Designing a nanobody against PTS sugar transporter subunit IIA

The target is PTS sugar transporter subunit IIA from Planctomycetia, possibly a single domain of it: MTSQKSFVPDLRIARLNATNRDDALREISMFIAKELRWTRRQRNSLVDALIKREGLGSTGIGRGFAVPHAKIDWIEDCFTAMALAPGGIDFDALDRQPVYTIITIASPQSEQGHHVRLLERVSHSLLWSGHSPA

The starting nanobody, numbered sequentially along its chain, is: QVQLVETGGGLVQAGGSLRLSCAASGNISSIIIMGWFRQAPGKQRELVAAITVLGATNYADSVKGRFTISRDNTKGSVYLQMNSLKPEDTAVYYCAAKLWDSDTNDFDYWGRGTQVTVSS

Predicted starting complex, target first:
């Protein structure tokens, strides 16, 4: 049994209805906004930031994972959501495979180094989780 | 800030092999993707192979089955094993890195390149 504690998201979304990348990001942002009691304007700002970031290069890092992420200015702490998409979503992943698990990270603008460290921790956790079928 | 240094280029006969190495230094924990690009004279620079932090890979169709990209996370090094080389593979090969926080469509850091020449 591994003794390593892996990444634990703040919010779990059991199943997305979305069938494409942008709709998935909108749906995830809706769940985050509901959980954090954000305004519609705040939700829409997260959607726009996530889509803009994905447009600069896919966060589909392979093995069915994507890690969409953005910095936003009305939160004080990083927030993470893990969402499942059993039907697979085209994220333009490097290995050209569909994405089934989307880990979305919203980070405050004021914590420049925390964003990168969290992304590194998430990717490391995904590397280890993929080798143990249970 | 990341620095990339390529080694391993040279002259080789068709059918031969070469292994390119790219040493990365500086803030290497910020890297999401490393890749190899090549540019032949008079042609546009093209992606040859790329590898993510999860080890997922992609290859140009022209090199699939002949080239293998790999990464040594301990050293921050990326390698390109090139087998069954053809004269068409002659180019300058560049190592490149893209960061998690990139704000551009391009790769963020580039090496100076290493020449690979495949003779008939």
């Amino acid at each position: 049994m591994t003794s390593q504690k892996s990444f634990v998201p703040d919010l779990r979304i059991a199943r997305l209805n979305a069938t494409n990348r942008d709709d998935a990001l909108r749906e995830i942002s809706m769940f985050i906004a509901k959980e954090l009691r954000w305004t519609r304007r705040q939700r829409n700002s997260l959607v726009d930031a996530l889509i803009k970031r994905e447009g600069l290069g896919s966060t589909g890092i392979g093995r069915g994972f994507a890690v969409p992420h953005a910095k936003i200015d009305w939160i004080e702490d990083c927030f993470t959501a893990m969402a499942l998409a059993p039907g697979g979503i085209d994220f333009d992943a490097l290995d050209r495979q569909p994405v089934y698990t989307i880990i979305t990270i919203a980070s405050p603008q004021s914590e420049q180094g925390h964003h990168v460290r969290l992304l590194e921790r998430v990717s490391h956790s995904l590397l280890w989780s993929g080798h143990s079928p249970a | 800030q990341v620095q990339l240094v390529e080694t391993g280029g040279g002259l080789v006969q068709a059918g031969g092999s070469l292994r390119l190495s790219c040493a990365a230094s500086g803030n290497i924990s910020s890297i999401i993707i490393m890749g190899w690009f090549r540019q032949a004279p008079g042609k546009q620079r093209e992606l040859v192979a790329a590898i993510t932090v999860l080890g997922a890979t992609n290859y140009a169709d022209s090199v699939k089955g002949r080239f293998t990209i790999s990464r040594d996370n301990t050293k921050g090094s990326v390698y390109l094993q090139m087998n069954s080389l053809k004269p068409e593979d002659t180019a300058v090969y560049y190592c490149a890195a893209k960061l998690w926080d990139s704000d551009t469509n391009d790769f963020d850091y580039w090496g100076r390149g290493t020449q690979v020449t495949v003779s008939s």

Every structure and every effect described here is computed, not measured.

The first mutant combines p.Thr52Val and p.Asn58Trp in CDR2, and it scores far below the starting design, our initial template. In the template, Thr52 hydrogen bonds to the backbone of target Ile61 and Asn58 to that of target Leu94, and both also pack against their partners. Valine keeps threonine's shape but lacks its hydroxyl, while tryptophan replaces a small amide with a bulky ring. The mutant has no reliable modelled pose, and either substitution could be responsible.

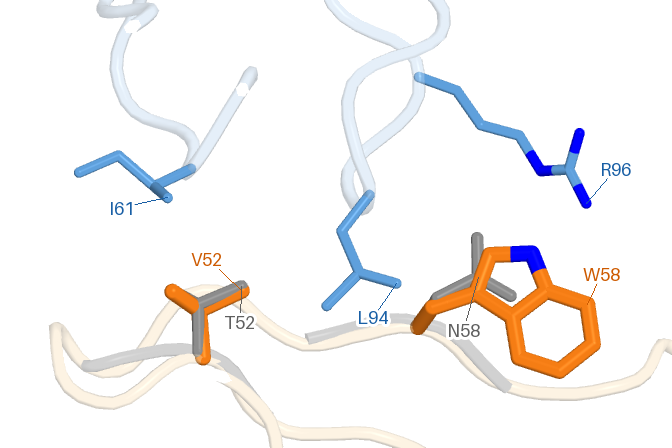
Substitutions p.Thr52Val and p.Asn58Trp overlaid on the template pose near target Ile61, Leu94 and Arg96, with old side chains gray, new ones orange and target residues blue. Each close-up shows one of several predicted models, with close polar atoms joined by dashes; the discussion ignores those that don't recur across predictions.

Pairing p.Ile32Leu in CDR1 with p.Asn105Trp in CDR3 is predicted to impair binding severely. Nanobody Ile32 rests against target Ile61, whereas Asn105 only grazes target Gly55 and Leu56. Leucine shifts a branch point and tryptophan adds considerable bulk, but with no dependable placement on the target, their effects cannot be separated.

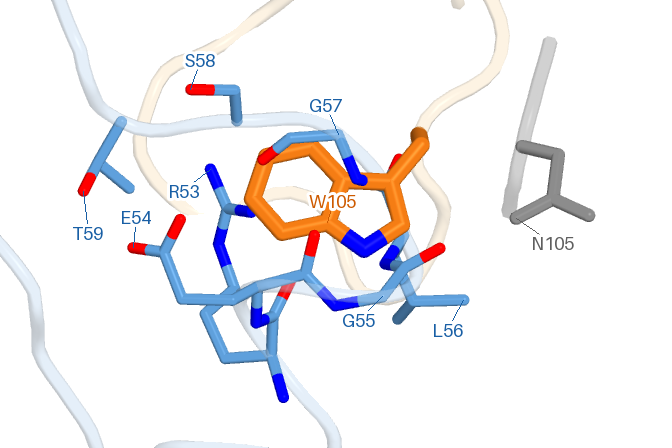
Substitution p.Asn105Trp overlaid on the template pose beside target residues Arg53 to Thr59.

On its own, p.Ala50Pro in CDR2 scores far below the template. The alanine packs against target Leu94, and the proline version cannot be positioned with confidence. Proline restricts the backbone and lacks an amide hydrogen, so it may distort the strand leading into the CDR2 loop.

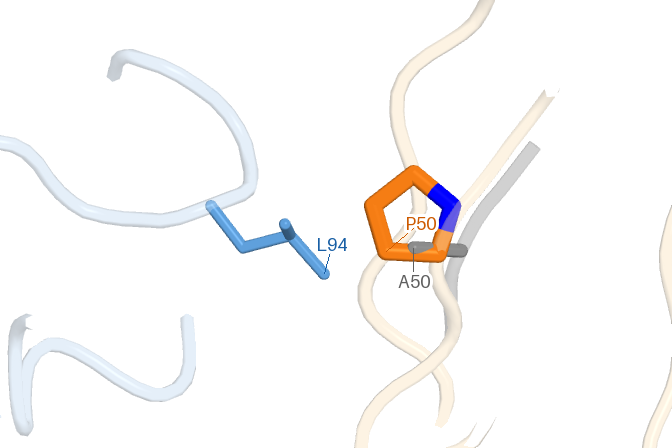
Substitution p.Ala50Pro overlaid on the template pose next to target Leu94.

The CDR1 substitution p.Ser30Ile is predicted to impair binding. Serine barely reaches Val116 on a target helix, and isoleucine packs against it. That looks like a sensible hydrophobic pairing, so the contacts do not explain the decline.

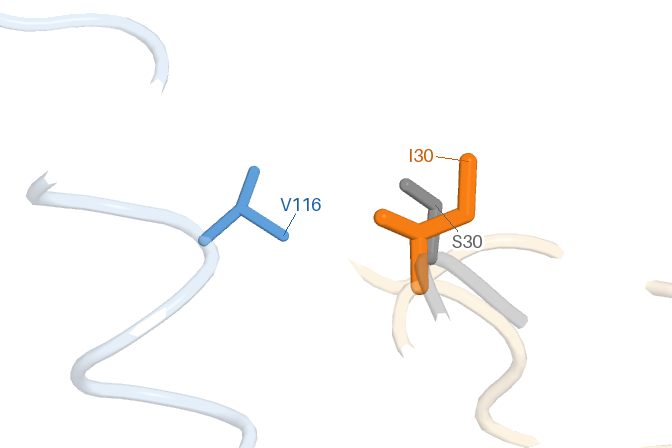
Substitution p.Ser30Ile beside target Val116.

With p.Leu99Ala and p.Ser102Asp in CDR3, the mutant scores far below the template. Both original residues lightly brush target Arg53, Ser102 also brushes target Leu56, and the mutant's binding mode is uncertain. Such faint contacts offer little explanation, though removing bulk or adding charge might change the loop's shape.

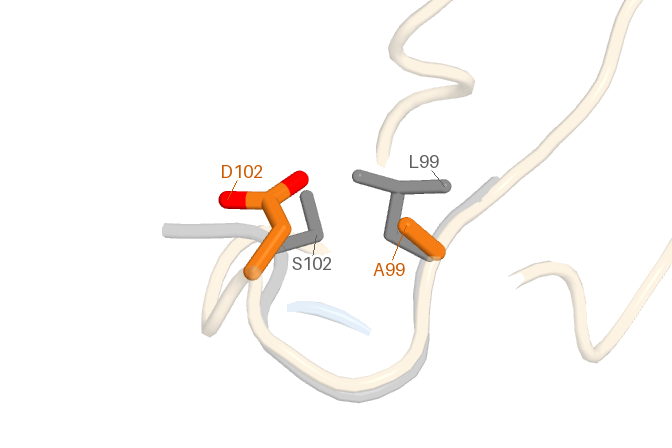
Substitutions p.Leu99Ala and p.Ser102Asp overlaid on the template pose, with no target residue near enough to be drawn.

Changing CDR1 with p.Ser30Trp and p.Ile32Ser is predicted to impair binding greatly. A large ring replaces the serine near target Val116, and a small polar group replaces the isoleucine that covers target Ile61. No trustworthy pose emerges. Crowding at the first site and lost hydrophobic contact at the second are both plausible causes.

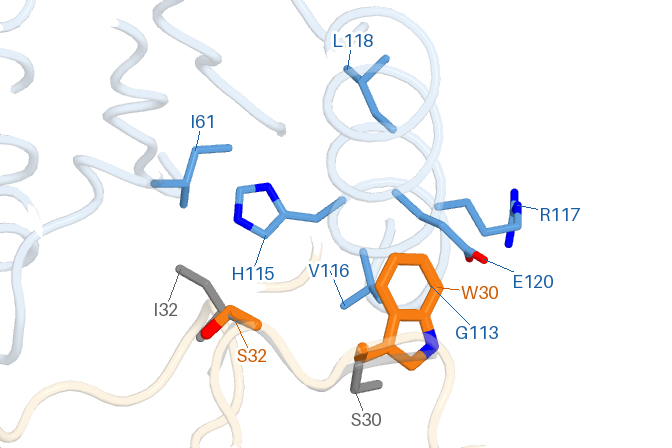
Substitutions p.Ser30Trp and p.Ile32Ser overlaid on the template pose, with target residues including Ile61, Val116 and Glu120.

Back in CDR2, p.Thr52Leu with p.Asn58Asp scores far below the template and has no well-defined pose. Leucine's side chain cannot reproduce the threonine's hydrogen bond to target Ile61. Aspartate, unlike asparagine, cannot donate a side-chain hydrogen bond, and it brings negative charge toward a target loop carrying Asp92 and Asp95. Either change might account for the drop.

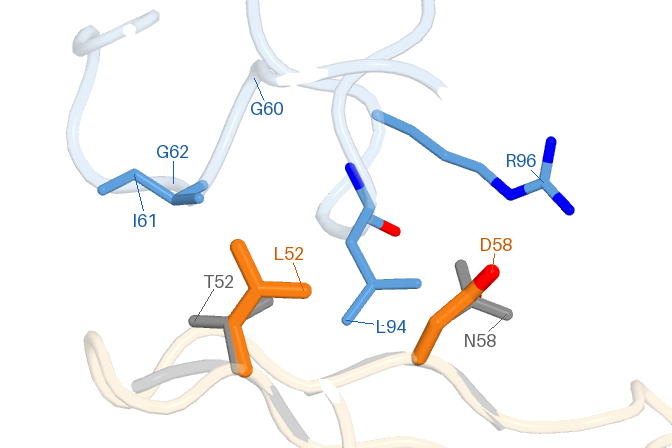
Substitutions p.Thr52Leu and p.Asn58Asp overlaid on the template pose near target Ile61, Leu94 and Arg96.

The CDR3 pair p.Ser102Asp and p.Thr104Ser is predicted to impair binding sharply. The original residues make only glancing contact with the target around Leu56, and the mutant's placement is unreliable. Both mutants containing Asp102 fare badly, perhaps because it creates a run of aspartates with nanobody Asp101 and Asp103, but it is never tested alone.

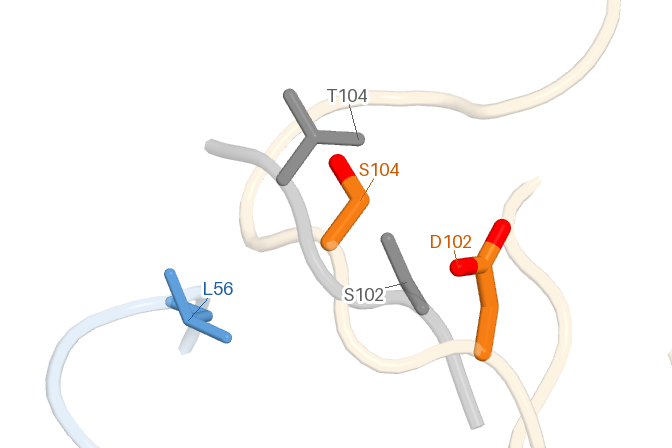
Substitutions p.Ser102Asp and p.Thr104Ser overlaid on the template pose near target Leu56.

The combination of p.Thr52Ser and p.Asn58Arg in CDR2 scores above the template and takes its place. Ser52 retains the hydrogen bond and packing with target Ile61, although it and nanobody Ala50 no longer pack on target Leu94. Arg58 preserves the asparagine's interactions with Leu94 and reaches further, adding a hydrogen bond to the backbone of target Ala93 and a salt bridge to target Asp92. It also lies against target Arg96, despite their shared positive charge. A long hydrogen bond donor seems well suited to this loop, but the gain belongs to the pair.

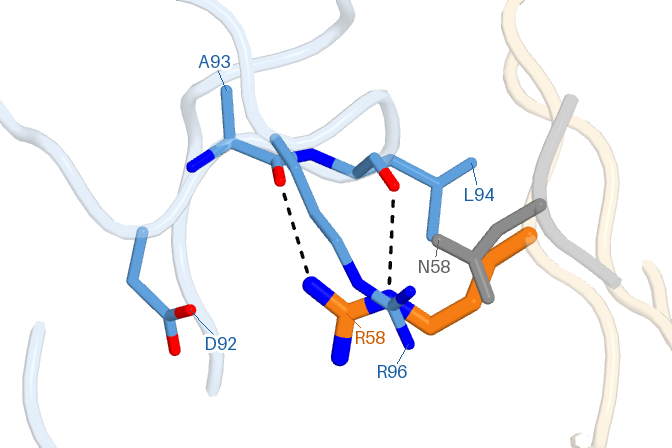
Substitution p.Asn58Arg with target Asp92, Ala93, Leu94 and Arg96.

On this new template, p.Asp103Asn and p.Asn105Asp in CDR3 are predicted to impair binding heavily. Position 103 still just skims target Leu56, while Asp105 gains a backbone-to-backbone hydrogen bond with it. Elsewhere, nanobody Arg58 loses its links to target Asp92 and Ala93, and nanobody Asp101 loses its salt bridge to target Lys71. Moving the charge along the loop may shift the whole nanobody, at a cost the new bond does not repay.

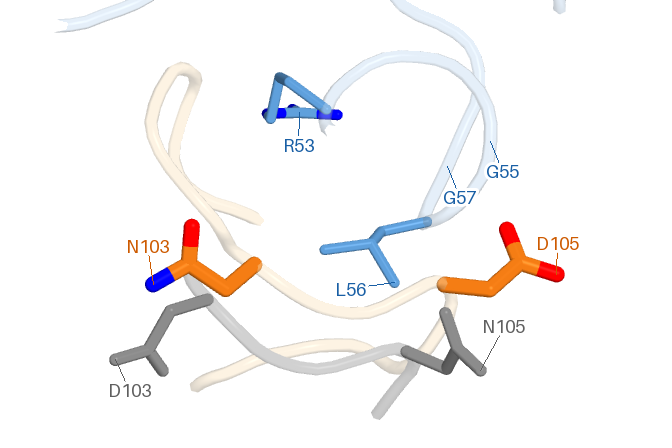
Substitutions p.Asp103Asn and p.Asn105Asp near target Arg53, Gly55, Leu56 and Gly57.

A mutant carrying p.Ser52Phe in CDR2 and p.Thr104Asp in CDR3 scores far below the template, with no convincing pose. Phenylalanine puts a large ring where a small hydroxyl-bearing residue bonds to target Ile61. Aspartate adds charge at a position that hardly meets target Leu56. The first looks more disruptive, though this mutant cannot establish that.

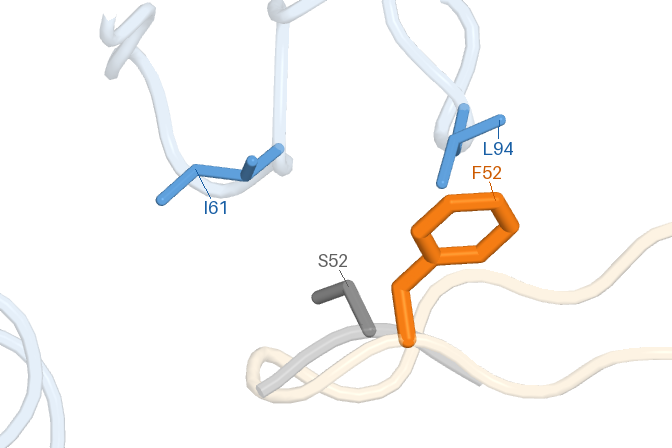
Substitution p.Ser52Phe beside target Ile61 and Leu94.

The single CDR2 substitution p.Leu54Tyr is predicted to impair binding drastically. The leucine sits in a hydrophobic patch formed by target Ile61, Phe65, Leu126 and Leu127, and the tyrosine version cannot be placed reliably. Tyrosine is longer, flatter and polar at its tip, so it probably fits this patch poorly.

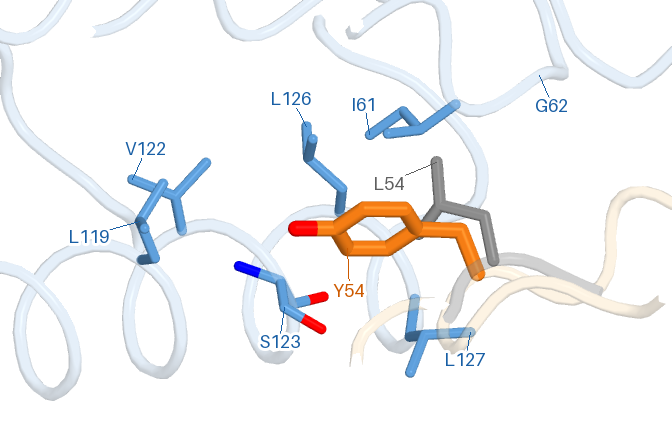
Substitution p.Leu54Tyr among target residues including Ile61, Ser123, Leu126 and Leu127.

Together, p.Asp103Thr and p.Asn105Pro in CDR3 are predicted to improve binding, and both join the template. These positions barely meet target Leu56 before or after, and the faint contact of position 105 with target Gly55 disappears, so the contacts do not explain the gain. Proline might steady the loop, or removing a negative charge might help.

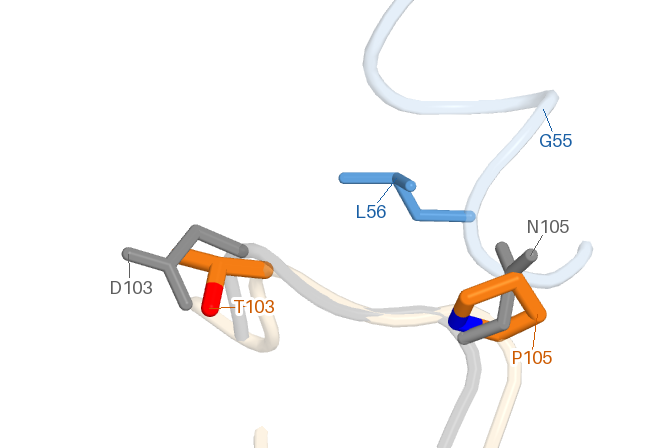
Substitutions p.Asp103Thr and p.Asn105Pro near target Gly55 and Leu56.

In CDR1, p.Ile32Met scores above the template and is carried forward. Methionine packs against target Ile61, just as isoleucine does. With no new partner to account for the improvement, a reasonable inference is that its flexible, unbranched chain settles more comfortably on the same hydrophobic surface.

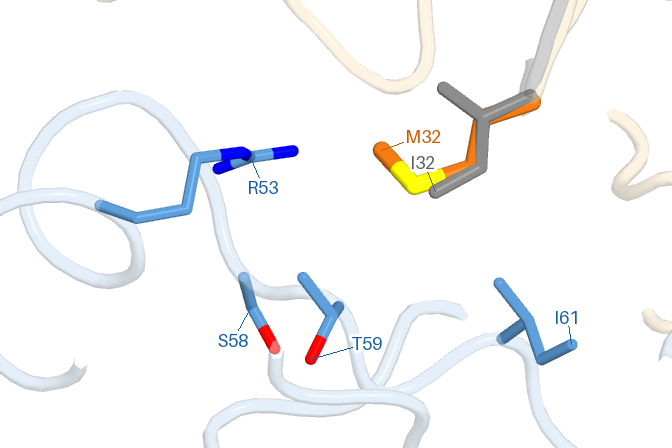
Substitution p.Ile32Met with target Arg53, Ser58, Thr59 and Ile61.

Introducing p.Pro105His in CDR3 leaves predicted binding about the same, so the template keeps its proline. Where proline only brushes target Leu56, histidine packs against it and hydrogen bonds to the backbone of target Gly55. The added contacts bring no clear benefit, and the result suggests that proline's rigidity is not essential here.

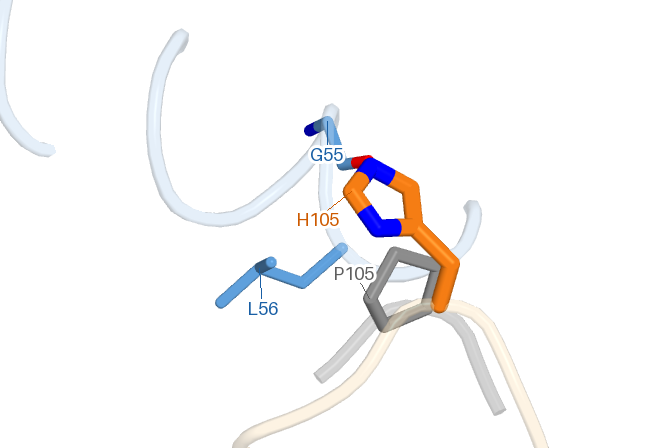
Substitution p.Pro105His beside target Gly55 and Leu56.

The CDR2 substitution p.Thr57Tyr scores roughly level with the template and is not adopted. Both threonine and tyrosine make only marginal contact with target Leu94 and Asp95. The side chain probably points mostly away from the interface, where a ring adds little.

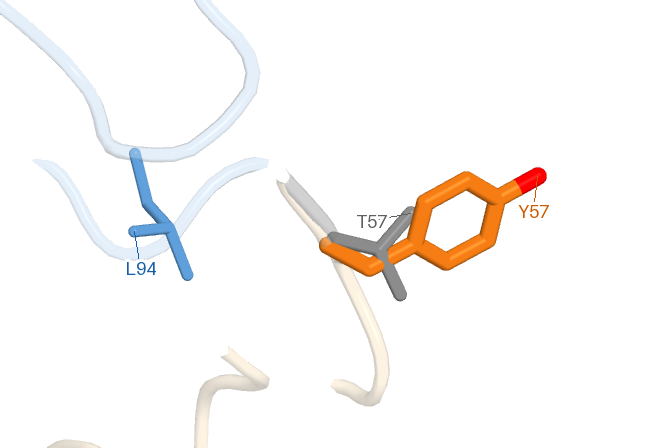
Substitution p.Thr57Tyr near target Leu94.

Combining p.Ser52Met in CDR2 with p.Leu99Lys in CDR3 is predicted to impair binding by a wide margin. Met52 packs against target Gly60, Ile61 and Leu94 but loses the serine's hydrogen bond, while Lys99, like the leucine, barely reaches target Arg53. Neighbouring contacts rearrange: nanobody Val53 and Leu54 gain packing on target Ile61 and Gly62 respectively, but nanobody Ile33 leaves target Leu94, Ala56 leaves Gly62, and Arg58 loses its bond to Ala93. Methionine may be displacing CDR2, although the lysine could also contribute.

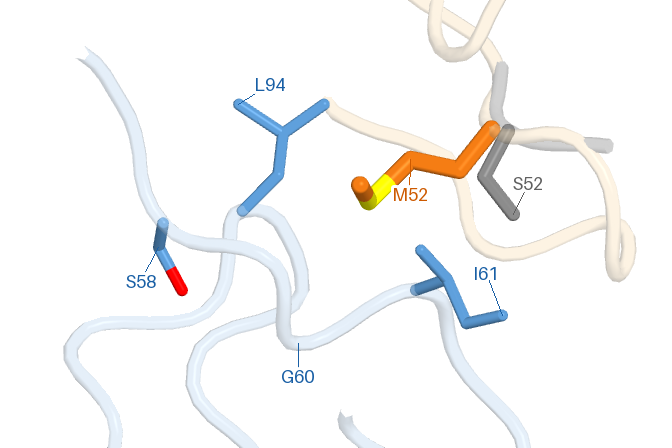
Substitution p.Ser52Met with target Ser58, Gly60, Ile61 and Leu94.

The best design overall carries p.Ile32Met, p.Thr52Ser, p.Asn58Arg, p.Asp103Thr and p.Asn105Pro. It scores far above the starting nanobody and has a confidently predicted interface. Its sequence is: QVQLVETGGGLVQAGGSLRLSCAASGNISSIMIMGWFRQAPGKQRELVAAISVLGATRYADSVKGRFTISRDNTKGSVYLQMNSLKPEDTAVYYCAAKLWDSTTPDFDYWGRGTQVTVSS

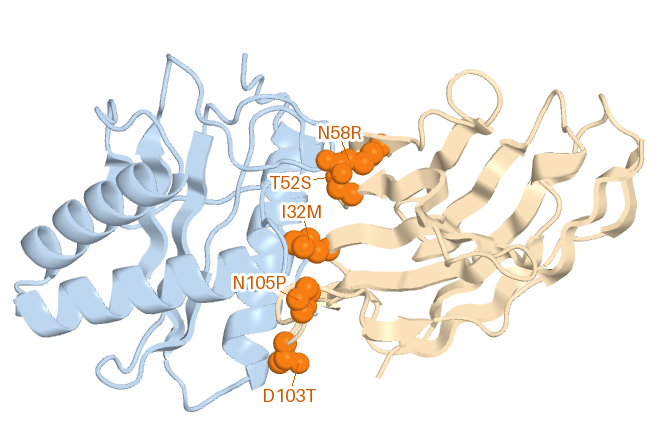
The final complex, with the target pale blue, the nanobody pale orange and the side chains that differ from the start shown as orange spheres.

The predictions favor a binder that surrounds target Ile61 with well-fitted hydrophobic side chains. Nanobody Met32 packs against it, Leu54 joins it to the target's Phe65, Leu126 and Leu127 patch, and Trp100 lies against target Ile61, Val67, His69 and Leu119. Methionine is preferred over isoleucine at position 32, and leucine over tyrosine at position 54. Trp100 is never varied, so its importance is inferred from its contacts alone.

The favored polar contacts go largely to the target's backbone. Nanobody position 52 appears to need a small hydroxyl-bearing residue for target Ile61, since every mutant with a hydrophobic replacement there scores far lower, though each also carries another substitution. At position 58, the best design uses arginine to bond to target Ala93 and Leu94. In CDR3, Lys98 bonds to the backbone of target Leu56, and Asp101 to target His115. The salt bridges to target Asp92 and Lys71 seen earlier are absent from the final model, so they are less certain anchors.

The predictions argue against proline at nanobody position 50, tyrosine at 54 and isoleucine at 30. More tentatively, they disfavor new aspartates at 102, 104 and 105, which appear only in double mutants. Position 57 tolerates tyrosine and position 105 accepts proline or histidine, but extra contacts at these edges of the interface are no guarantee of better predicted binding.